# Fitting a nanobody to prefoldin subunit 2

A phenylalanine sits on a strand of prefoldin subunit 2, near a helix carrying both acidic and hydrophobic side chains. This patch is the target of our 125-residue nanobody.

Target: MAAKGKGKTQEQIVAGFQELRQQQRAVAGKISELNGDLKEHEIVIDTLKETESSRKCFRMVGGVLVEHTVEGVLPALINHKEQDKVYIKHIHNIGKGLLF

Starting binder: QVQLQESGGGLVQAGGSLRLSCAASGRTDEPPPMGWFRQAPGKEREFVATITASGLWMYYTDSVKGRFTISRDNAKNTVYLQMNSLKPDDTAVYYCAALGPYGRNMIREENFEYWGQGTQVTVSS

Predicted complex (target, then binder):
């Protein structure tokens, strides 16, 4: 008998805990995804910085191989890297709110 | 711990084609950037082509640009080098390599921690 006013049942408590655990896993997954993207952009940036500004690199975009110059693509990569850092910090703060 | 095994090397006439494969095994749940280096007799080992973990970024040394294509299939943990319009100057031992966890540059040989045994490619005139 689940009487109103006596508090939550064991089933309700377990369901609430499982929902919180799902939210924690989703936040952790997003952080992991952004860290991977950040690491890849860092490696591309570091590689291009050791390459002459007119040298070409190649990017696969939707199945099409696109040629880029270092000077043409490096600023956008640096900006994307900085955006990833900001997003990771924001998502991390949300995750702290989900933990004790 | 990543183990690399090359295949597809051999003897081919100038103007011909070969496709090298590099199968990665061990801890492959996070595929690393990978690439191909080559060493001709009497020469230092040189960068040929490298590809990011995602497969979205590729780099080629100038002498192979337009003739060689690097690609990867992460479902098979395999990286490929399609070599077209081969020249005698392409004769070398070709090594598959994978970037170490602290590698910061995909062209510098010292950043590659894992290496295959090499496969011989010989291009006759």
């Amino acid at each position: 008998m689940a009487a109103k006013g006596k508090g939550k049942t064991q089933e309700q408590i377990v369901a609430g805990f499982q929902e919180l655990r799902q939210q924690q896993r989703a936040v952790a997954g997003k952080i992991s995804e952004l860290n991977g993207d950040l690491k890849e952009h860092e490696i591309v940036i570091d590689t291009l910085k050791e390459t002459e500004s007119s040298r070409k690199c190649f990017r696969m975009v939707g199945g099409v191989l696109v040629e880029h110059t270092v000077e043409g693509v490096l600023p956008a990569l640096i900006n994307h890297k900085e955006q990833d850092k900001v997003y990771i910090k924001h998502i991390h703060n949300i995750g702290k709110g989900l933990l004790f | 711990q990543v183990q690399l095994q090359e295949s597809g090397g051999g003897l081919v006439q100038a103007g011909g084609s070969l496709r090298l494969s590099c199968a990665a095994s061990g801890r492959t749940d996070e595929p690393p950037p990978m690439g191909w280096f080559r060493q001709a007799p009497g020469k230092e080992r040189e960068f040929v082509a490298t590809i990011t973990a995602s497969g979205l970024w590729m780099y080629y040394t100038d002498s192979v640009k337009g003739r060689f294509t690097i690609s990867r299939d992460n479902a098979k943990n395999t990286v490929y080098l399609q070599m077209n319009s081969l020249k005698p100057d392409d004769t070398a031992v070709y090594y598959c390599a994978a970037l170490g966890p602290y590698g910061r540059n995909m062209i510098r040989e010292e950043n590659f921690e894992y290496w295959g045994q090499g496969t011989q490619v010989t291009v006759s005139s």

Every structure and binding effect here comes from computation, with nothing measured. Numbering is sequential along each chain and follows no antibody scheme. Each variant is built on the running best, at first the starting binder, and compared with it.

## L56K and R104L

Problem: Does the L56K, R104L variant hold on to the target more tightly?

Solution: Seemingly not; its predicted grip loosens sharply. Binder L56, in CDR2, lies against target M60 and shares a backbone hydrogen bond with it, while R104, in CDR3, only grazes the helix. The variant has no reliable pose, so neither replacement can be singled out.

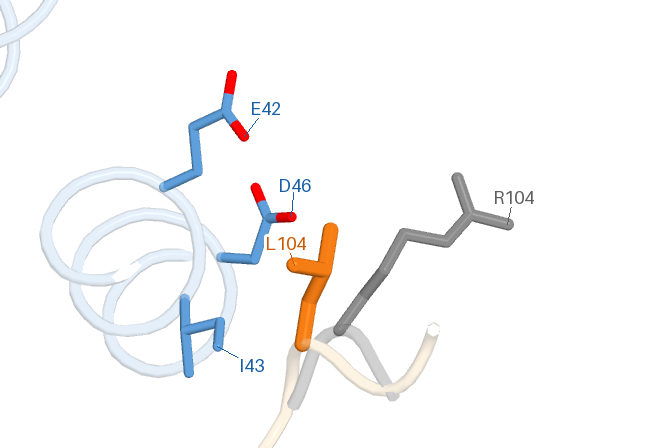
R104L overlaid on the earlier pose near target E42, I43 and D46, with the old side chain gray, the new orange and target residues blue. Here and below, any dashes link polar atoms that lie close in one sampled model; the text follows the consensus of the predictions, so the two can differ.

## A53V and L56G

Problem: Gain, loss or no change from A53V with L56G?

Solution: No change is predicted. Binder position 53 skims target E40 either way. Glycine at 56 gives up side-chain packing on target M60 but keeps the backbone bond, suggesting that the main chain matters most here.

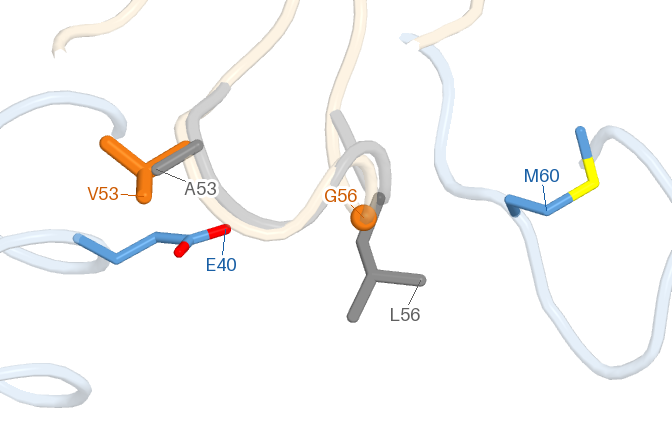
L56G and A53V with target E40 and M60.

## P33M and W57E

Problem: What would you expect P33M and W57E to do to binding?

Solution: Probably weaken it greatly, and no dependable pose emerges. Binder P33, in CDR1, hardly reaches target I43, but W57, in CDR2, nestles among target V44, C57, R59, V73 and L77. A charged glutamate plausibly suits this largely hydrophobic hollow poorly, though P33M may contribute.

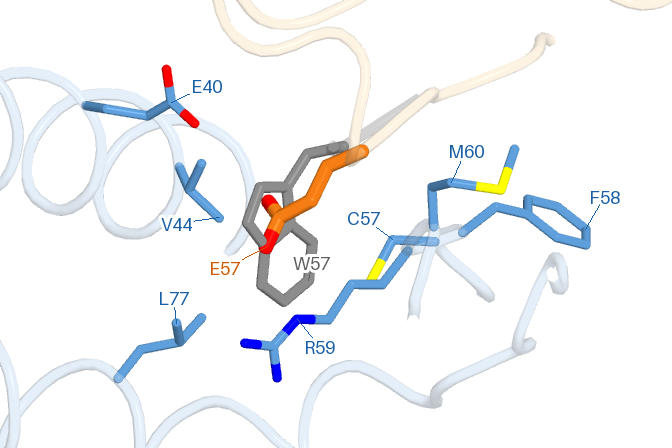
W57E overlaid on the earlier pose near target V44, C57, R59 and L77.

## G55E and N105H

Problem: What do G55E and N105H do to binding?

Solution: They weaken predicted binding and leave the pose uncertain. Binder G55 just brushes target M60, while N105, in CDR3, rests on target T47 and hydrogen-bonds to E50. Histidine may disturb that bond, or glutamate may strain the CDR2 turn.

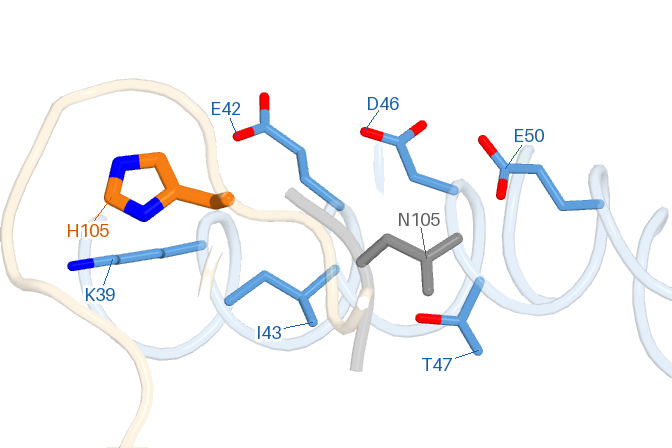
N105H overlaid on the earlier pose near target D46, T47 and E50.

## M58T and N105R

Problem: How does the M58T, N105R variant compare with the running best?

Solution: It probably underperforms by far, with no trustworthy pose. Binder M58 pairs its backbone with target F58 and contacts target F58, M60 and L65. Short, branched threonine may cover these poorly, and arginine removes the asparagine that bonds to target E50.

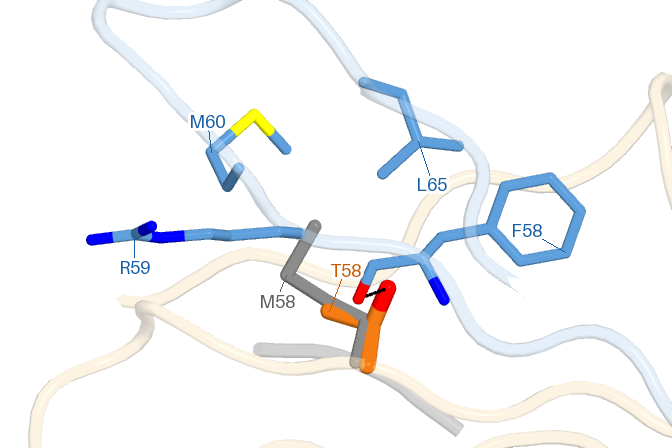
M58T with target F58, M60 and L65.

## S54H and N105Y

Problem: Does the S54H, N105Y variant grip more tightly?

Solution: Seemingly not; the modelled grip loosens and the pose is unclear. Binder S54 hydrogen-bonds to target E40 through both backbone and side chain, and N105 bonds to target E50. Bulky rings may not reproduce the reach of these small polar residues.

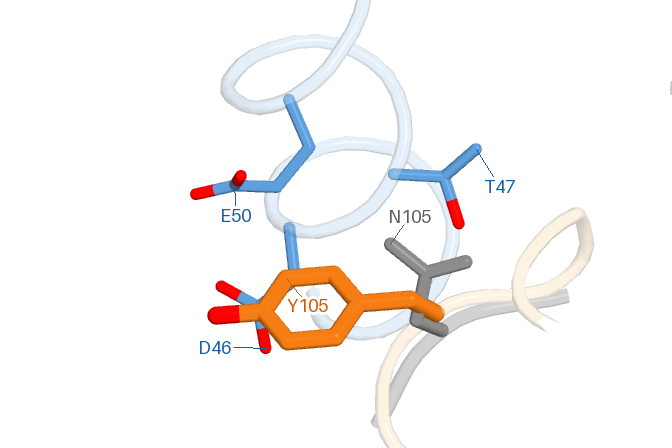
N105Y with target D46, T47 and E50.

## M58L and Y59D

Problem: Gain, loss or no change from M58L with Y59D?

Solution: A large predicted gain, making this the running best. Binder L58 keeps the backbone bond to target F58 and the packing on L65. Binder Y59 lies against target T47, L48 and C57, whereas aspartate forms a salt bridge with target R55. That charge pairing may drive the gain, though the replacements are not tested separately.

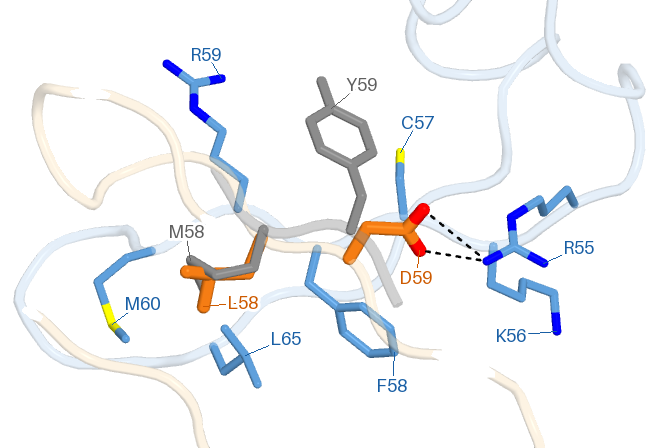
M58L and Y59D with target R55, C57, F58 and L65.

## L56F and R108F

Problem: What would you expect from L56F and R108F?

Solution: Probably no change in binding. Binder F56 keeps the backbone bond to target M60 and reaches target E40, H41 and V44, but binder T52 loses its hold on E40, perhaps offsetting any benefit. Position 108, in CDR3, only grazes target E50 before and after.

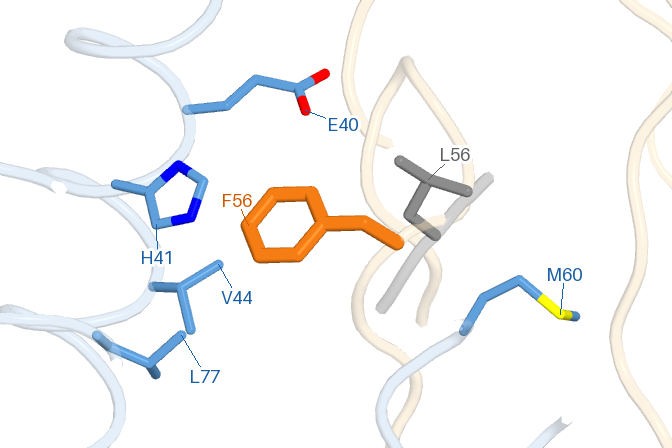
L56F with target E40, H41, V44 and M60.

## T52K and M106S

Problem: What do T52K and M106S do to binding?

Solution: They greatly weaken predicted binding, leaving no credible pose. Binder T52, in CDR2, touches and hydrogen-bonds to target E40, and M106, in CDR3, lies along target D46, T47 and E50. Lysine may be too long despite its complementary charge, and serine too small to cover the helix.

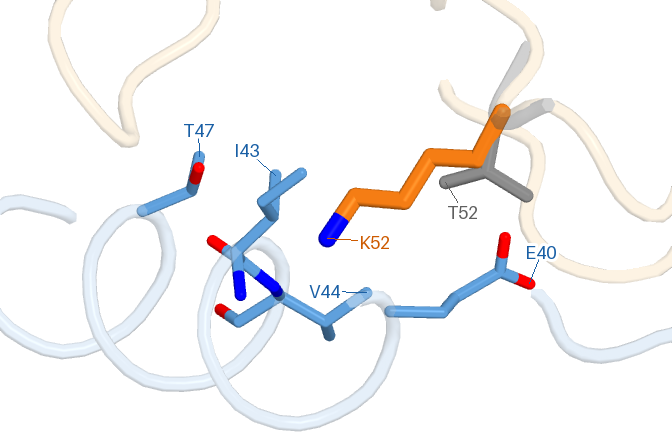
T52K overlaid on the earlier pose near target E40, I43 and V44.

## W57I and L58F

Problem: How does the W57I, L58F variant compare with the running best?

Solution: It probably falls far short, and its pose is unresolved. Isoleucine is hydrophobic but may not fill the space binder W57 occupies among target V44, R59, V73 and L77. Phenylalanine could also crowd the spot where binder L58 meets target L65.

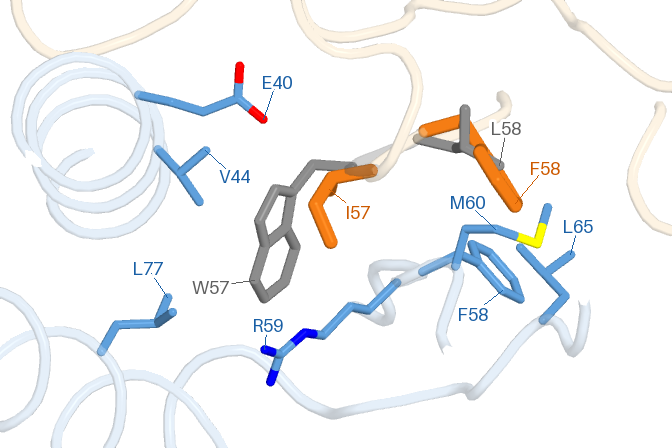
W57I and L58F overlaid on the earlier pose near target V44, F58, L65 and L77.

## W57N and I107Q

Problem: Does the W57N, I107Q variant hold on more tightly?

Solution: Seemingly not; the predicted grip is much looser, without a settled pose. Binder W57 loses its ring, while I107, which here touches target I43 and makes a backbone bond to T47, turns polar. Repeated large losses point to the tryptophan, although another replacement accompanies it each time.

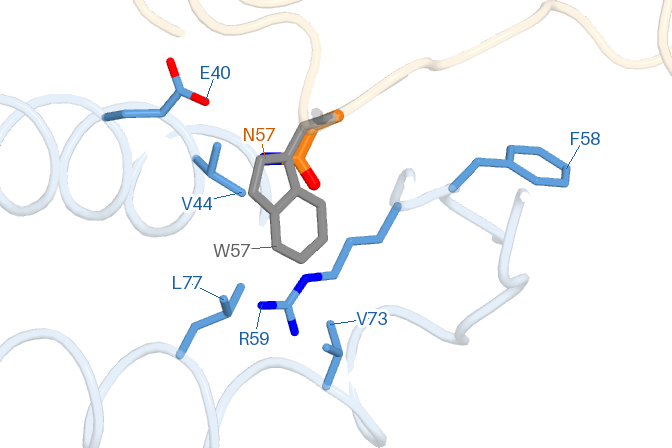
W57N overlaid on the earlier pose near target V44, R59, V73 and L77.

## L99F and M106L

Problem: Gain, loss or no change from L99F with M106L?

Solution: A predicted gain, and this variant becomes the running best. In CDR3, binder L99 has no consistent contact, but phenylalanine reaches target I43. Binder position 106 moves from target D46, T47 and E50 onto I43 and V44, with a backbone bond to T47. Better hydrophobic matching likely helps.

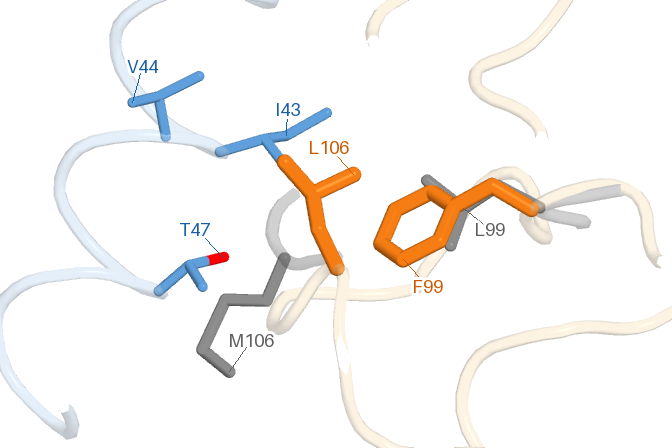
M106L and L99F near target I43, V44 and T47, with the old binder overlaid on the new pose.

## T52V and I107L

Problem: What would you expect T52V and I107L to do to binding?

Solution: Probably strengthen it, so both are carried forward. Binder V52 cannot make threonine's hydrogen bond to target E40 but still rests on it, and binder A53 adds a backbone bond there. Binder L107 settles onto target T47, which isoleucine only skims. Either adjustment could account for the gain.

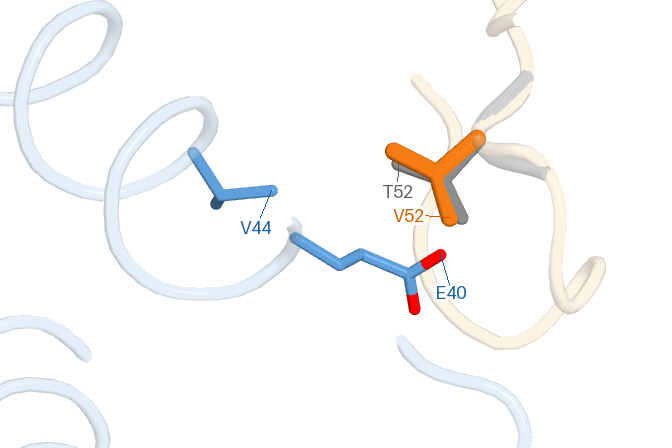
T52V with target E40 and V44.

## N105L and L106V

Problem: What do N105L and L106V do to binding?

Solution: They weaken predicted binding. Binder L105 loses the hydrogen bond to target E50 and only brushes the helix. Binder V106 shifts from target I43 and V44 to D46, T47 and E50, while binder L107 takes over the I43 contact and backbone bond to T47. This rearranged loop apparently fits less well.

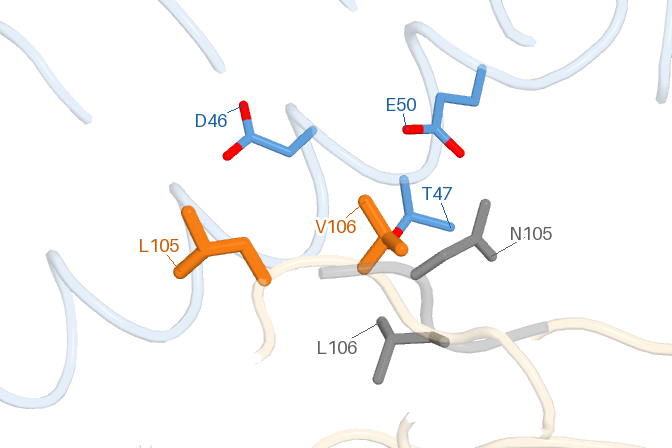
L106V and N105L near target D46, T47 and E50, with the old binder overlaid on the new pose.

## D59T and L107I

Problem: How does the D59T, L107I variant compare with the running best?

Solution: It probably underperforms by a wide margin. Binder T59 hydrogen-bonds to the backbone of target K56, but the salt bridge with R55 is gone. Binder I107 leaves target T47 and merely grazes T51. The result supports a role for the salt bridge without isolating it.

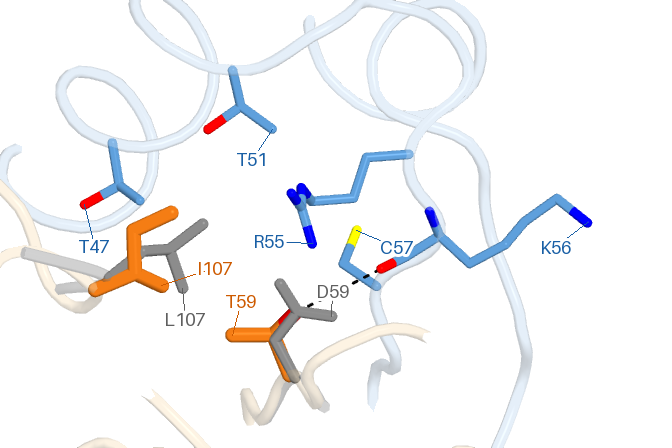
D59T and L107I with target T47, T51, R55 and K56.

## L56M and L58E

Problem: Does the L56M, L58E variant grip more tightly?

Solution: Seemingly not; its predicted grip stays similar, and the running best stands. Binder M56 reaches target E40, H41 and V44, and binder E58 touches target F58 and L65 as leucine does. Both keep their backbone bonds to the target strand, which may explain the tolerance.

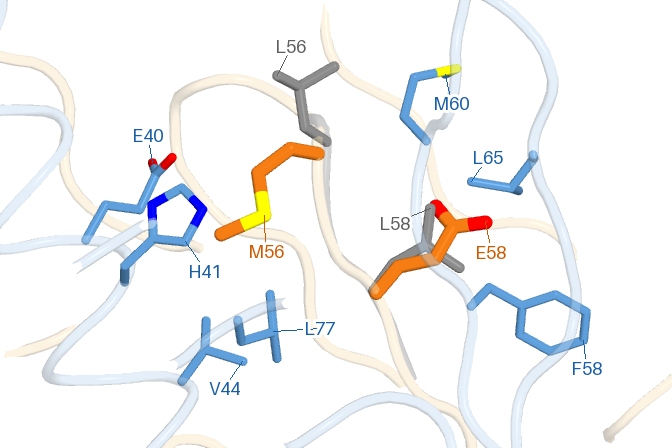
L56M and L58E with target E40, V44, F58, M60 and L65.

## What this target wants

The overall best carries T52V, M58L, Y59D, L99F, M106L and I107L. It is predicted to bind far better than the start, with a confidently modelled interface.

Final binder: QVQLQESGGGLVQAGGSLRLSCAASGRTDEPPPMGWFRQAPGKEREFVATIVASGLWLDYTDSVKGRFTISRDNAKNTVYLQMNSLKPDDTAVYYCAAFGPYGRNLLREENFEYWGQGTQVTVSS

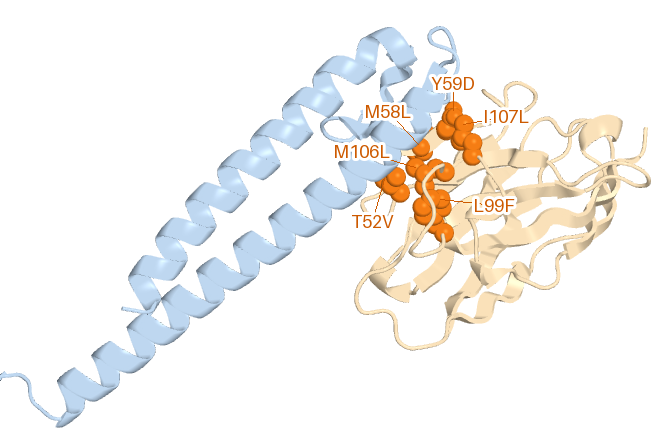
The final complex, with the target pale blue, the binder pale orange and side chains that differ from the start as orange spheres.

The predictions favor a CDR2 whose backbone at 56 and 58 pairs with target M60 and F58. Side chains there have some freedom: glycine, phenylalanine and methionine are tolerated at 56, and glutamate at 58. Between them, binder 57 appears to need tryptophan, and next along, aspartate at 59 suits target R55. Compact residues at binder 52 and 54, here valine and serine, fit against target E40.

In CDR3, the predictions favor hydrophobic F99, L106 and L107 over target I43, V44 and T47, with N105 bonding to target E50. Binder R104 and R108 add salt bridges to target D46 and E50 in the final model.

They argue against replacing binder W57 or N105, removing the charge at 59, shrinking 106, or putting lysine at 52 or 56. Because every replacement comes with a partner, each of these preferences remains an inference.